Interviewer: The target is a bacterial MaoC-like domain-containing protein, with this sequence: MKYFEDFVLGEIEKVGEYYLTQEEIIEYAGKWDPHFFHIDPEAAEKSLFQGLTAAGTHLMAITVLHLVTHQPRVAVLAGLGWDEVRFLGPARPGDTLTLFRECLEVRSSASKPDRGVVKNRLTLSNQKGHPVLNYVDTLLVAKSSGL

The starting design is a 74-residue minibinder: SLGVLKFTPEERAILREAVRQAADEGTEREEVAAKLKEAGKKYPSLRKVVKAFGKTGADFVAAAFILVAEINRE

Here is the predicted structure of the unmutated complex.
Amino acid sequence: MKYFEDFVLGEIEKVGEYYLTQEEIIEYAGKWDPHFFHIDPEAAEKSLFQGLTAAGTHLMAITVLHLVTHQPRVAVLAGLGWDEVRFLGPARPGDTLTLFRECLEVRSSASKPDRGVVKNRLTLSNQKGHPVLNYVDTLLVAKSSGL
Amino acid sequence: SLGVLKFTPEERAILREAVRQAADEGTEREEVAAKLKEAGKKYPSLRKVVKAFGKTGADFVAAAFILVAEINRE
Repeated sequence: MKYFEDFVLGEIEKVGEYYLTQEEIIEYAGKWDPHFFHIDPEAAEKSLFQGLTAAGTHLMAITVLHLVTHQPRVAVLAGLGWDEVRFLGPARPGDTLTLFRECLEVRSSASKPDRGVVKNRLTLSNQKGHPVLNYVDTLLVAKSSGL
Repeated sequence: SLGVLKFTPEERAILREAVRQAADEGTEREEVAAKLKEAGKKYPSLRKVVKAFGKTGADFVAAAFILVAEINRE
């Protein structure tokens, strides 16, 4: 378990890797974001990115999967929000997407001594190292000293 | 944040060049990684970056993009 006290300001950690398939892109977008450039590979060739791309919310879901399953798991009490979400480049069929987590801020709760607030910057990068998604994730995290 | 790591003007220039080279089709990511590893032998904050990051050329390219973005936010 990763507790509040285990976060080191400025530390960057590789949290996971994810192989992105055409089939999952179409399946996700067919339900959640049915723009033609996410669901129809032939039609997507005429789009801005000249080919099929994953929906932005699909990329967010991939980051959440890795954050929840990464070991050691963070002792999350609550997600407090996402800020500064930016889609920085396309994610395509066949990409391997790597998630990096940077600790931006740690702040103890004076009124609730068993917890603190952690802000992390998340960057999802493709197999060339180029960023496709970046956002700030604010978490309420248990202290190990509060157990 | 990487605000605990302070980069000299020379180190900032090295990171910005790494991003530029990684965006260029003629430069392989392993070549960019090798240049960053070599710079880490000479520059203290880059040494900490090299020790903290992963083992692949893509990881070092990603590090360069992340760190330049942090520098630009300052």

How does it sit on the target?

Designer: All structures and binding changes here are computed, not measured. The binder lays helix 4 across several target strands and an adjoining loop. Its V61, A62 and F65 cover the target's loop from G129 to P131, while A62, I66 and, from helix 3, F53 gather around target F100. Binder D59 pairs with target K14, and binder E70 and R73 lie near target E102 and R121. Each variant is compared with the parent, meaning the best design so far.

Interviewer: Would the binder bind better or worse after E70->R, in helix 4?

Designer: Far better, by prediction. The glutamate forms a salt bridge with target R121 but sits against the negative E102. Arginine pairs with E102 instead, hydrogen-bonds to the target's G10 backbone and rests against G10 and I12. The binder's S1 and L2 also gain contacts along target E11 to E13. Turning repulsion into attraction probably drives the gain. This becomes the parent.

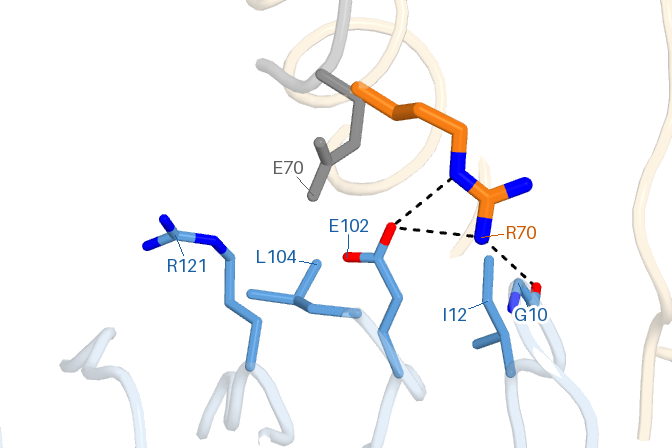
E70->R near target G10, I12, E102 and R121, with the old side chain gray, the new one orange and target residues blue. Each close-up shows one of several predicted models, with close polar atoms joined by dashes; a bond that most other predictions lack is treated as absent in the text.

Interviewer: Does I66->L, in the same helix, improve recognition of the target?

Designer: No, predicted recognition worsens, so I66 stays. In the parent, isoleucine touches target I12, F100 and T123. Leucine misses I12, and binder D59 loses touch with F100. The side chains are the same size, which suggests that where they branch matters here.

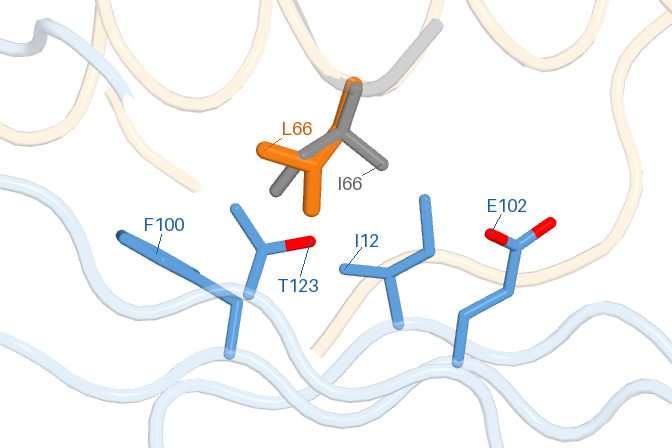
I66->L with target I12, F100 and T123.

Interviewer: Is R73->W expected to increase affinity?

Designer: No, a large decrease is expected, and R73 is kept. Near the end of helix 4, this arginine now forms a salt bridge with target E102, despite the positive R121 nearby. Tryptophan cannot supply that charge, a likely cause, but the variant has no reliable modelled placement from which to read contacts.

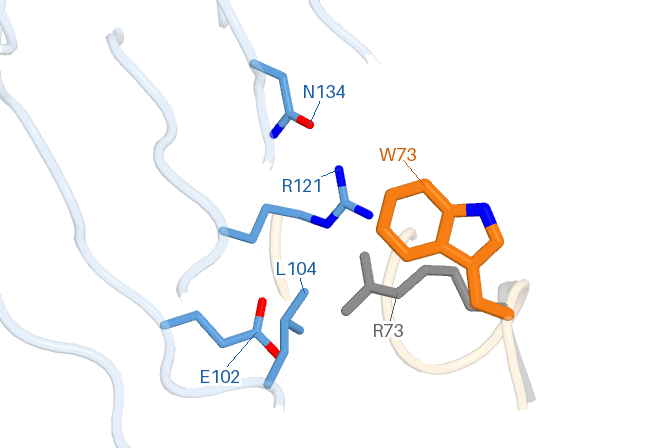
R73->W with target E102, L104 and R121.

Interviewer: Would binding be better or worse after V4->L, in the binder's opening loop?

Designer: Neither, it is predicted to be similar. Valine touches target G10. Leucine also lies against target L9 and makes a backbone hydrogen bond with it, and binder L67 gains contact with target I12. However, binder S1 and R70 stop packing against E13 and I12, respectively. Gains and losses may cancel, and the parent is unchanged.

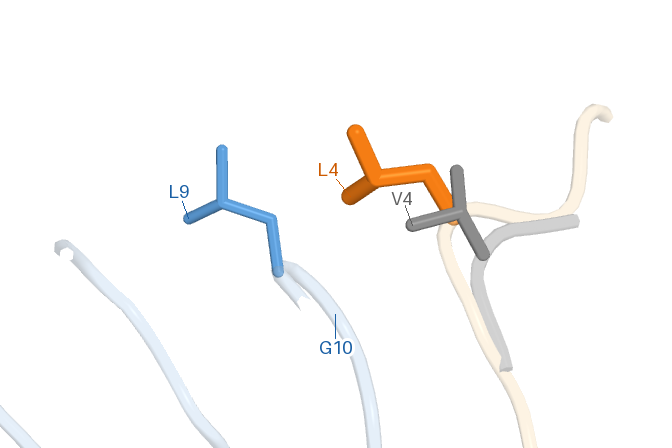
V4->L beside target L9 and G10.

Interviewer: Does L67->I confer improved recognition?

Designer: No, computed recognition is about the same, so L67 remains. Either side chain at this helix 4 position only grazes target I12, so there is probably little for the change in shape to affect.

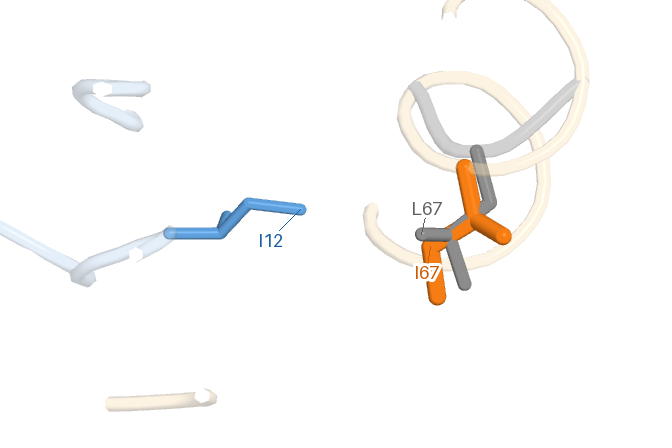
L67->I beside target I12.

Interviewer: Should we expect higher affinity from I66->K?

Designer: No, a large drop is expected, and the parent stands. Isoleucine sits in the largely nonpolar patch formed by target I12, F100 and T123. With lysine, it is unclear how the binder would dock. Burying a charge in that patch would plausibly be costly, because it must shed its surrounding water.

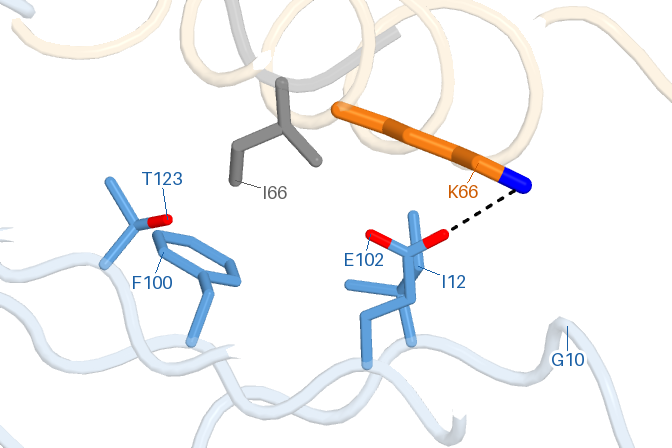
I66->K with target I12, F100, E102 and T123.

Interviewer: Would the binder do better or worse with A62->M, in helix 4?

Designer: Far worse, in the prediction, so A62 stays. Alanine fits against target F100 and G129. Methionine also reaches T123, S125, H130 and P131, but binder V61 and F65 both lose G129, and binder A22 loses its backbone hydrogen bond to H130. Despite added contacts from binder I66 and L67, the longer side chain seems to wedge its neighbours off the target's loop.

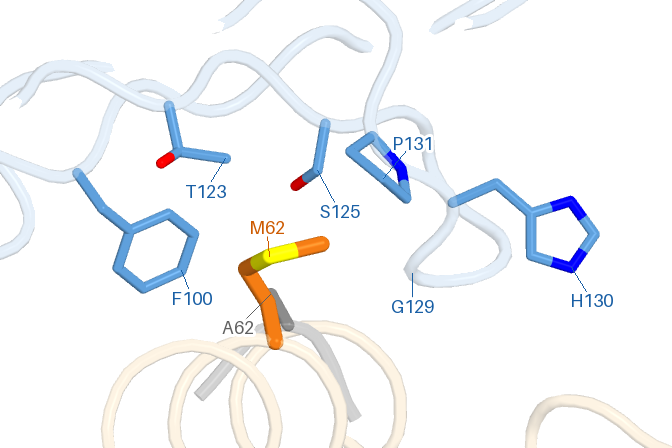
A62->M with target F100, T123, S125 and G129 to P131.

Interviewer: Does T56->K, in the loop before helix 4, improve recognition?

Designer: Yes, predicted recognition improves. Threonine has no lasting contact with the target, whereas lysine reaches target E17 to form a salt bridge. It also approaches the target's positive K14, but the attraction apparently outweighs that repulsion. K56 joins R70 in the parent.

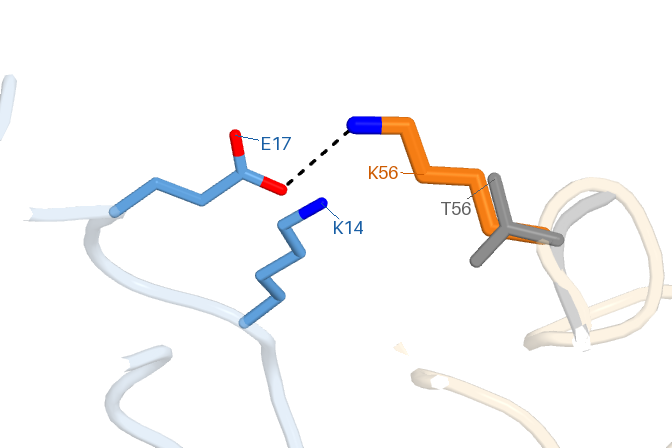
T56->K with target K14 and E17.

Interviewer: Is A62->L expected to raise affinity?

Designer: No, a steep fall is expected, and alanine is retained. Leucine keeps alanine's contacts with target F100 and G129 and adds T98. Meanwhile binder A22 loses its hydrogen bond to target H130, binder R29 comes off target K128, and the opening loop's contacts shift. The extra bulk probably changes how the binder seats.

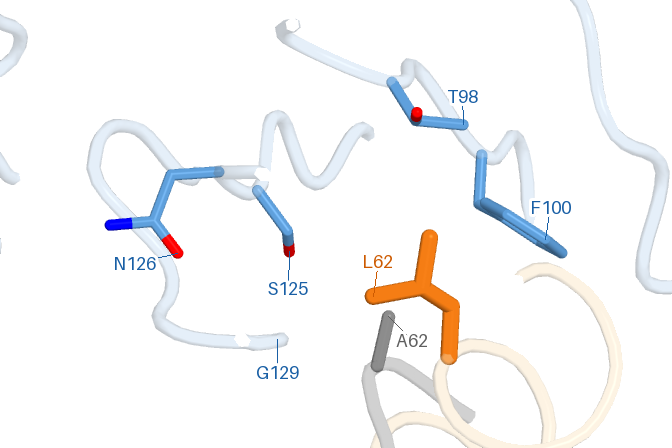
A62->L with target T98, F100 and G129.

Interviewer: Would binding be better or worse after A23->R, in helix 1?

Designer: Better, according to the prediction. Neither alanine nor arginine makes a consistent contact with the target, and the neighbouring A22 loses its backbone hydrogen bond to target H130. The contacts do not explain this gain. R23 is carried forward with K56 and R70.

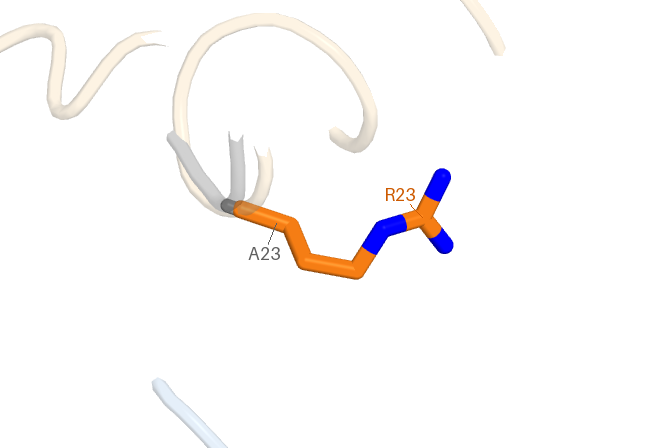
A23->R, with no target residue near enough to be drawn.

Interviewer: Does R73->I give improved recognition of the target?

Designer: No, modelled recognition is much worse, so the parent keeps R73. The salt bridge to target E102 disappears, and isoleucine finds no stable contact in its place. Together with the tryptophan result, this suggests that the position needs a long, positive side chain.

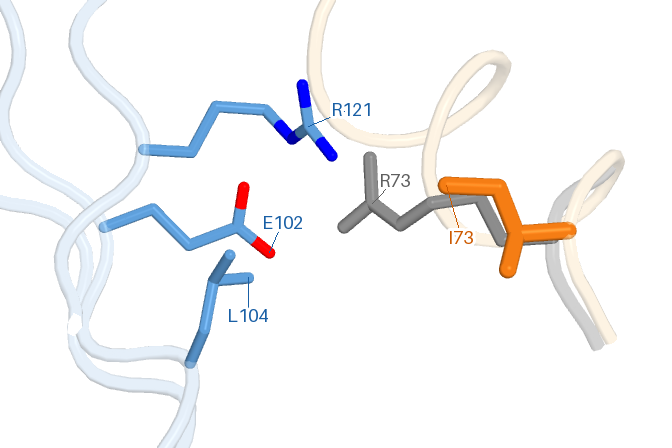
R73->I near target E102, L104 and R121.

Interviewer: Is F53->S, in helix 3, expected to increase affinity?

Designer: No, a large decrease is expected, and F53 stays. Its ring lies against target I12 and F100, and serine holds on to neither. Binder V4, D59 and R70 also lose packing against G10, F100 and I12, respectively. The ring probably both covers nonpolar surface and steadies the surrounding interface.

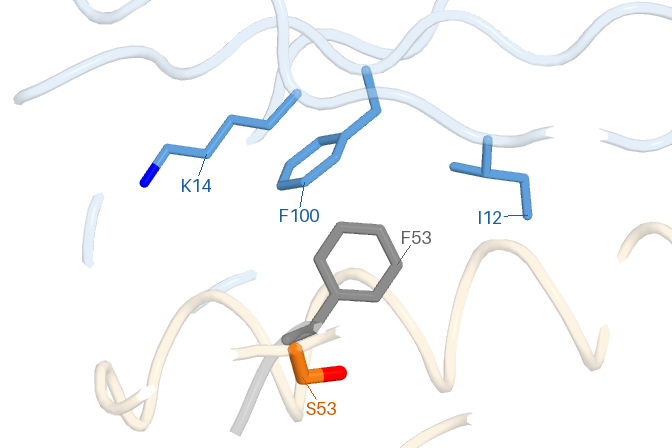
F53->S with target I12, K14 and F100.

Interviewer: Would the binder bind better or worse after A62->Q?

Designer: Much worse, by prediction, so it is not adopted. Glutamine keeps target F100 and trades G129 for S125, to which it hydrogen-bonds. But binder A58, V61 and F65 lose their respective contacts with target Q127, G129 and H130. Polar and nonpolar replacements both fare badly, which points to size as the problem.

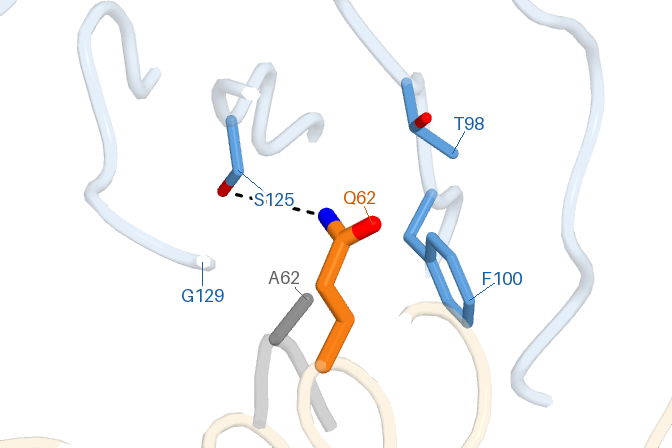
A62->Q with target F100, S125 and G129.

Interviewer: Does R70->Y improve recognition?

Designer: No, predicted recognition worsens sharply, and R70 remains. Arginine links the target's G10 backbone with E102 while lying against I12. The tyrosine variant's position on the target is too uncertain to describe, but a rigid, neutral ring is unlikely to reproduce that combination of reach and charge.

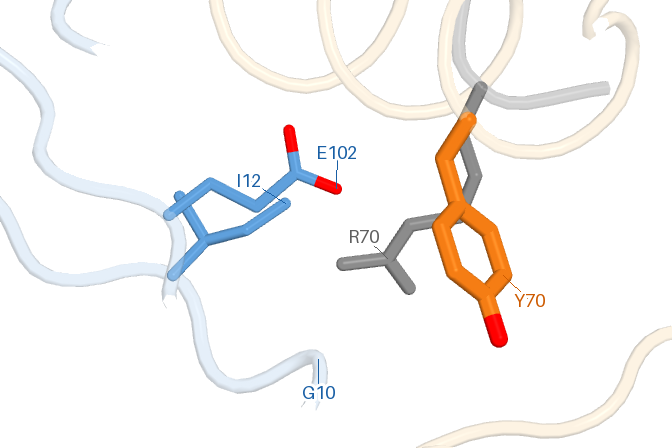
R70->Y with target G10, I12 and E102.

Interviewer: Is an increase in affinity expected from L2->I, in the opening loop?

Designer: No, essentially no change is expected, and the parent keeps L2. Both residues make a backbone-to-backbone hydrogen bond with target I12, and isoleucine adds some packing against it. The backbone bond may be what counts, and either residue can provide it.

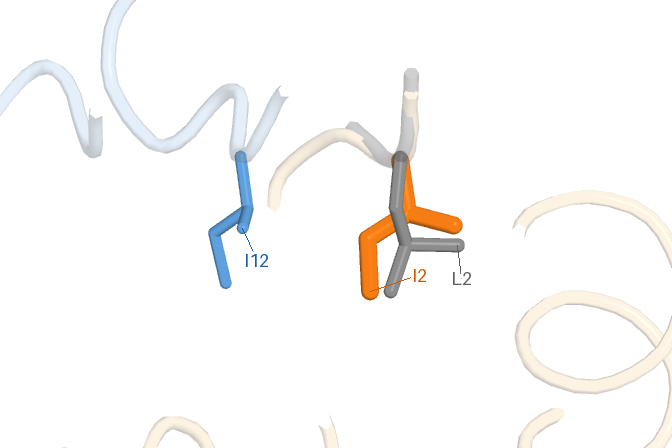
L2->I beside target I12.

Interviewer: Would binding be better or worse with F65->R, in helix 4?

Designer: It is predicted to be far worse, so F65 stays. Phenylalanine spreads across target G129, H130 and P131. Arginine retains only P131, and binder A62 also loses G129. A flat, nonpolar ring appears to suit this loop better than a flexible, charged chain.

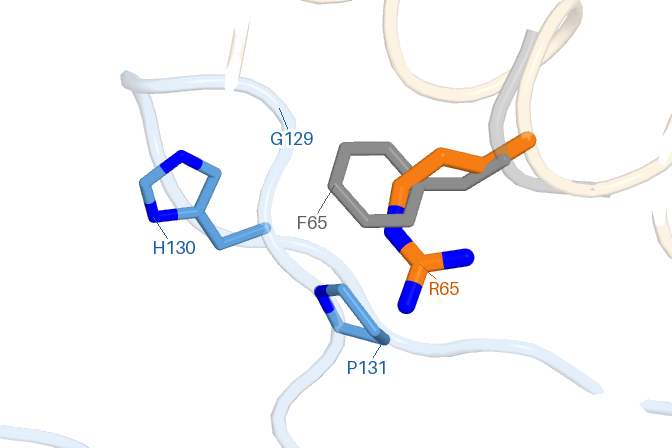
F65->R with target G129, H130 and P131.

Interviewer: Does R70->P confer better recognition?

Designer: No, computed recognition is far poorer, and the parent is unchanged. No dependable bound arrangement emerges. Proline cannot make arginine's salt bridge to target E102 or its hydrogen bond to G10, and, lacking a backbone amide hydrogen, it may also distort helix 4.

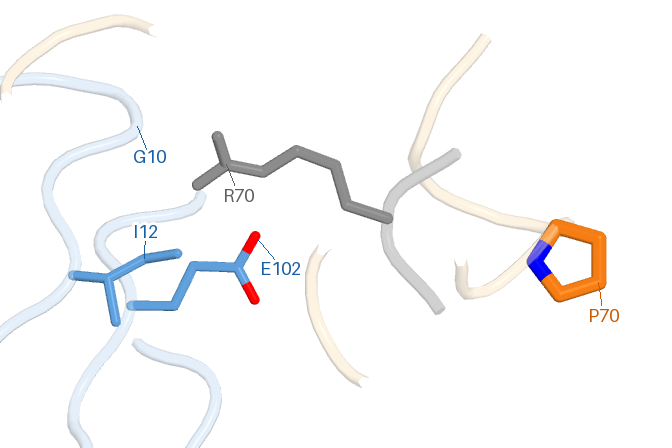
R70->P laid onto the parent's pose, with target G10, I12 and E102.

Interviewer: Is A22->L, in helix 1, expected to raise affinity?

Designer: No, a decrease is expected, so A22 is kept. In the current parent, alanine only brushes target H130, and leucine does the same. The contacts leave the loss unexplained.

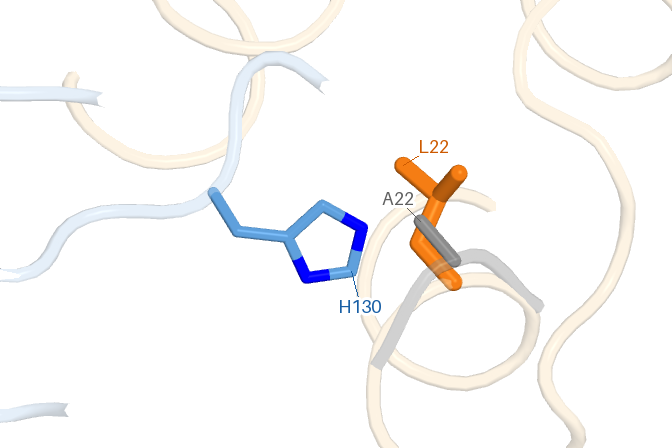
A22->L beside target H130.

Interviewer: Would the binder bind better or worse after A22->N?

Designer: Worse, in the prediction, and alanine stays. Asparagine turns a glancing contact with target H130 into a hydrogen bond, yet that brings no net benefit. Since leucine also loses ground, alanine's small size or its strong preference for helices may matter, though the contacts do not establish either.

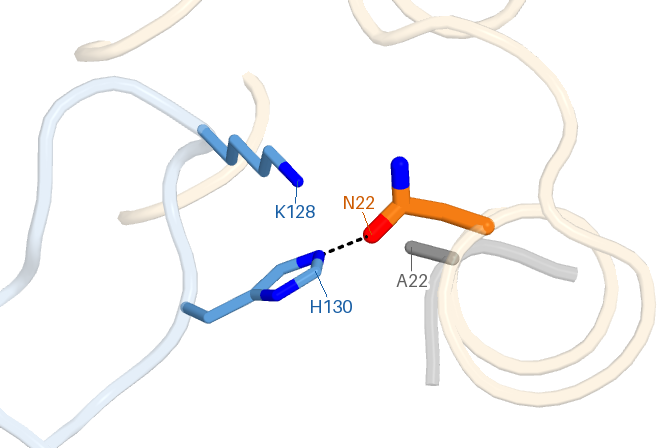
A22->N with target K128 and H130.

Interviewer: Which design comes out best overall?

Designer: The one carrying A23->R/T56->K/E70->R, which is predicted to bind far better than the start and has a confidently modelled interface. Its sequence is: SLGVLKFTPEERAILREAVRQARDEGTEREEVAAKLKEAGKKYPSLRKVVKAFGKKGADFVAAAFILVARINRE

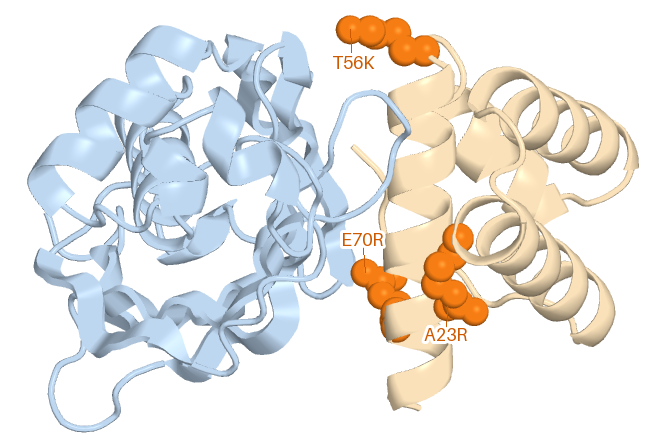
The whole final complex, with the target pale blue, the binder pale orange and the side chains that differ from the start as orange spheres.

Interviewer: What does this target want from a binder?

Designer: The predictions favor a closely fitted nonpolar centre. That means an aromatic ring at binder position 53 and isoleucine at 66 over target I12 and F100, another ring at 65 against the target's G129 to P131 loop, and a small alanine at 62 that lets helix 4 sit close.

Around that centre, they favor long, positive side chains facing the target's glutamates: arginines at 70 and 73 for E102, and lysine at 56 for E17. Alanine at 22 and arginine at 23 are also preferred, for less clear reasons, while positions 2, 4 and 67 tolerate the conservative swaps tried.

They disfavor a negative charge beside target E102, uncharged replacements for binder R70 or R73, polar or charged residues at 53, 65 or 66, and added bulk at 62, where a side chain can gain contacts of its own while costing its neighbours theirs.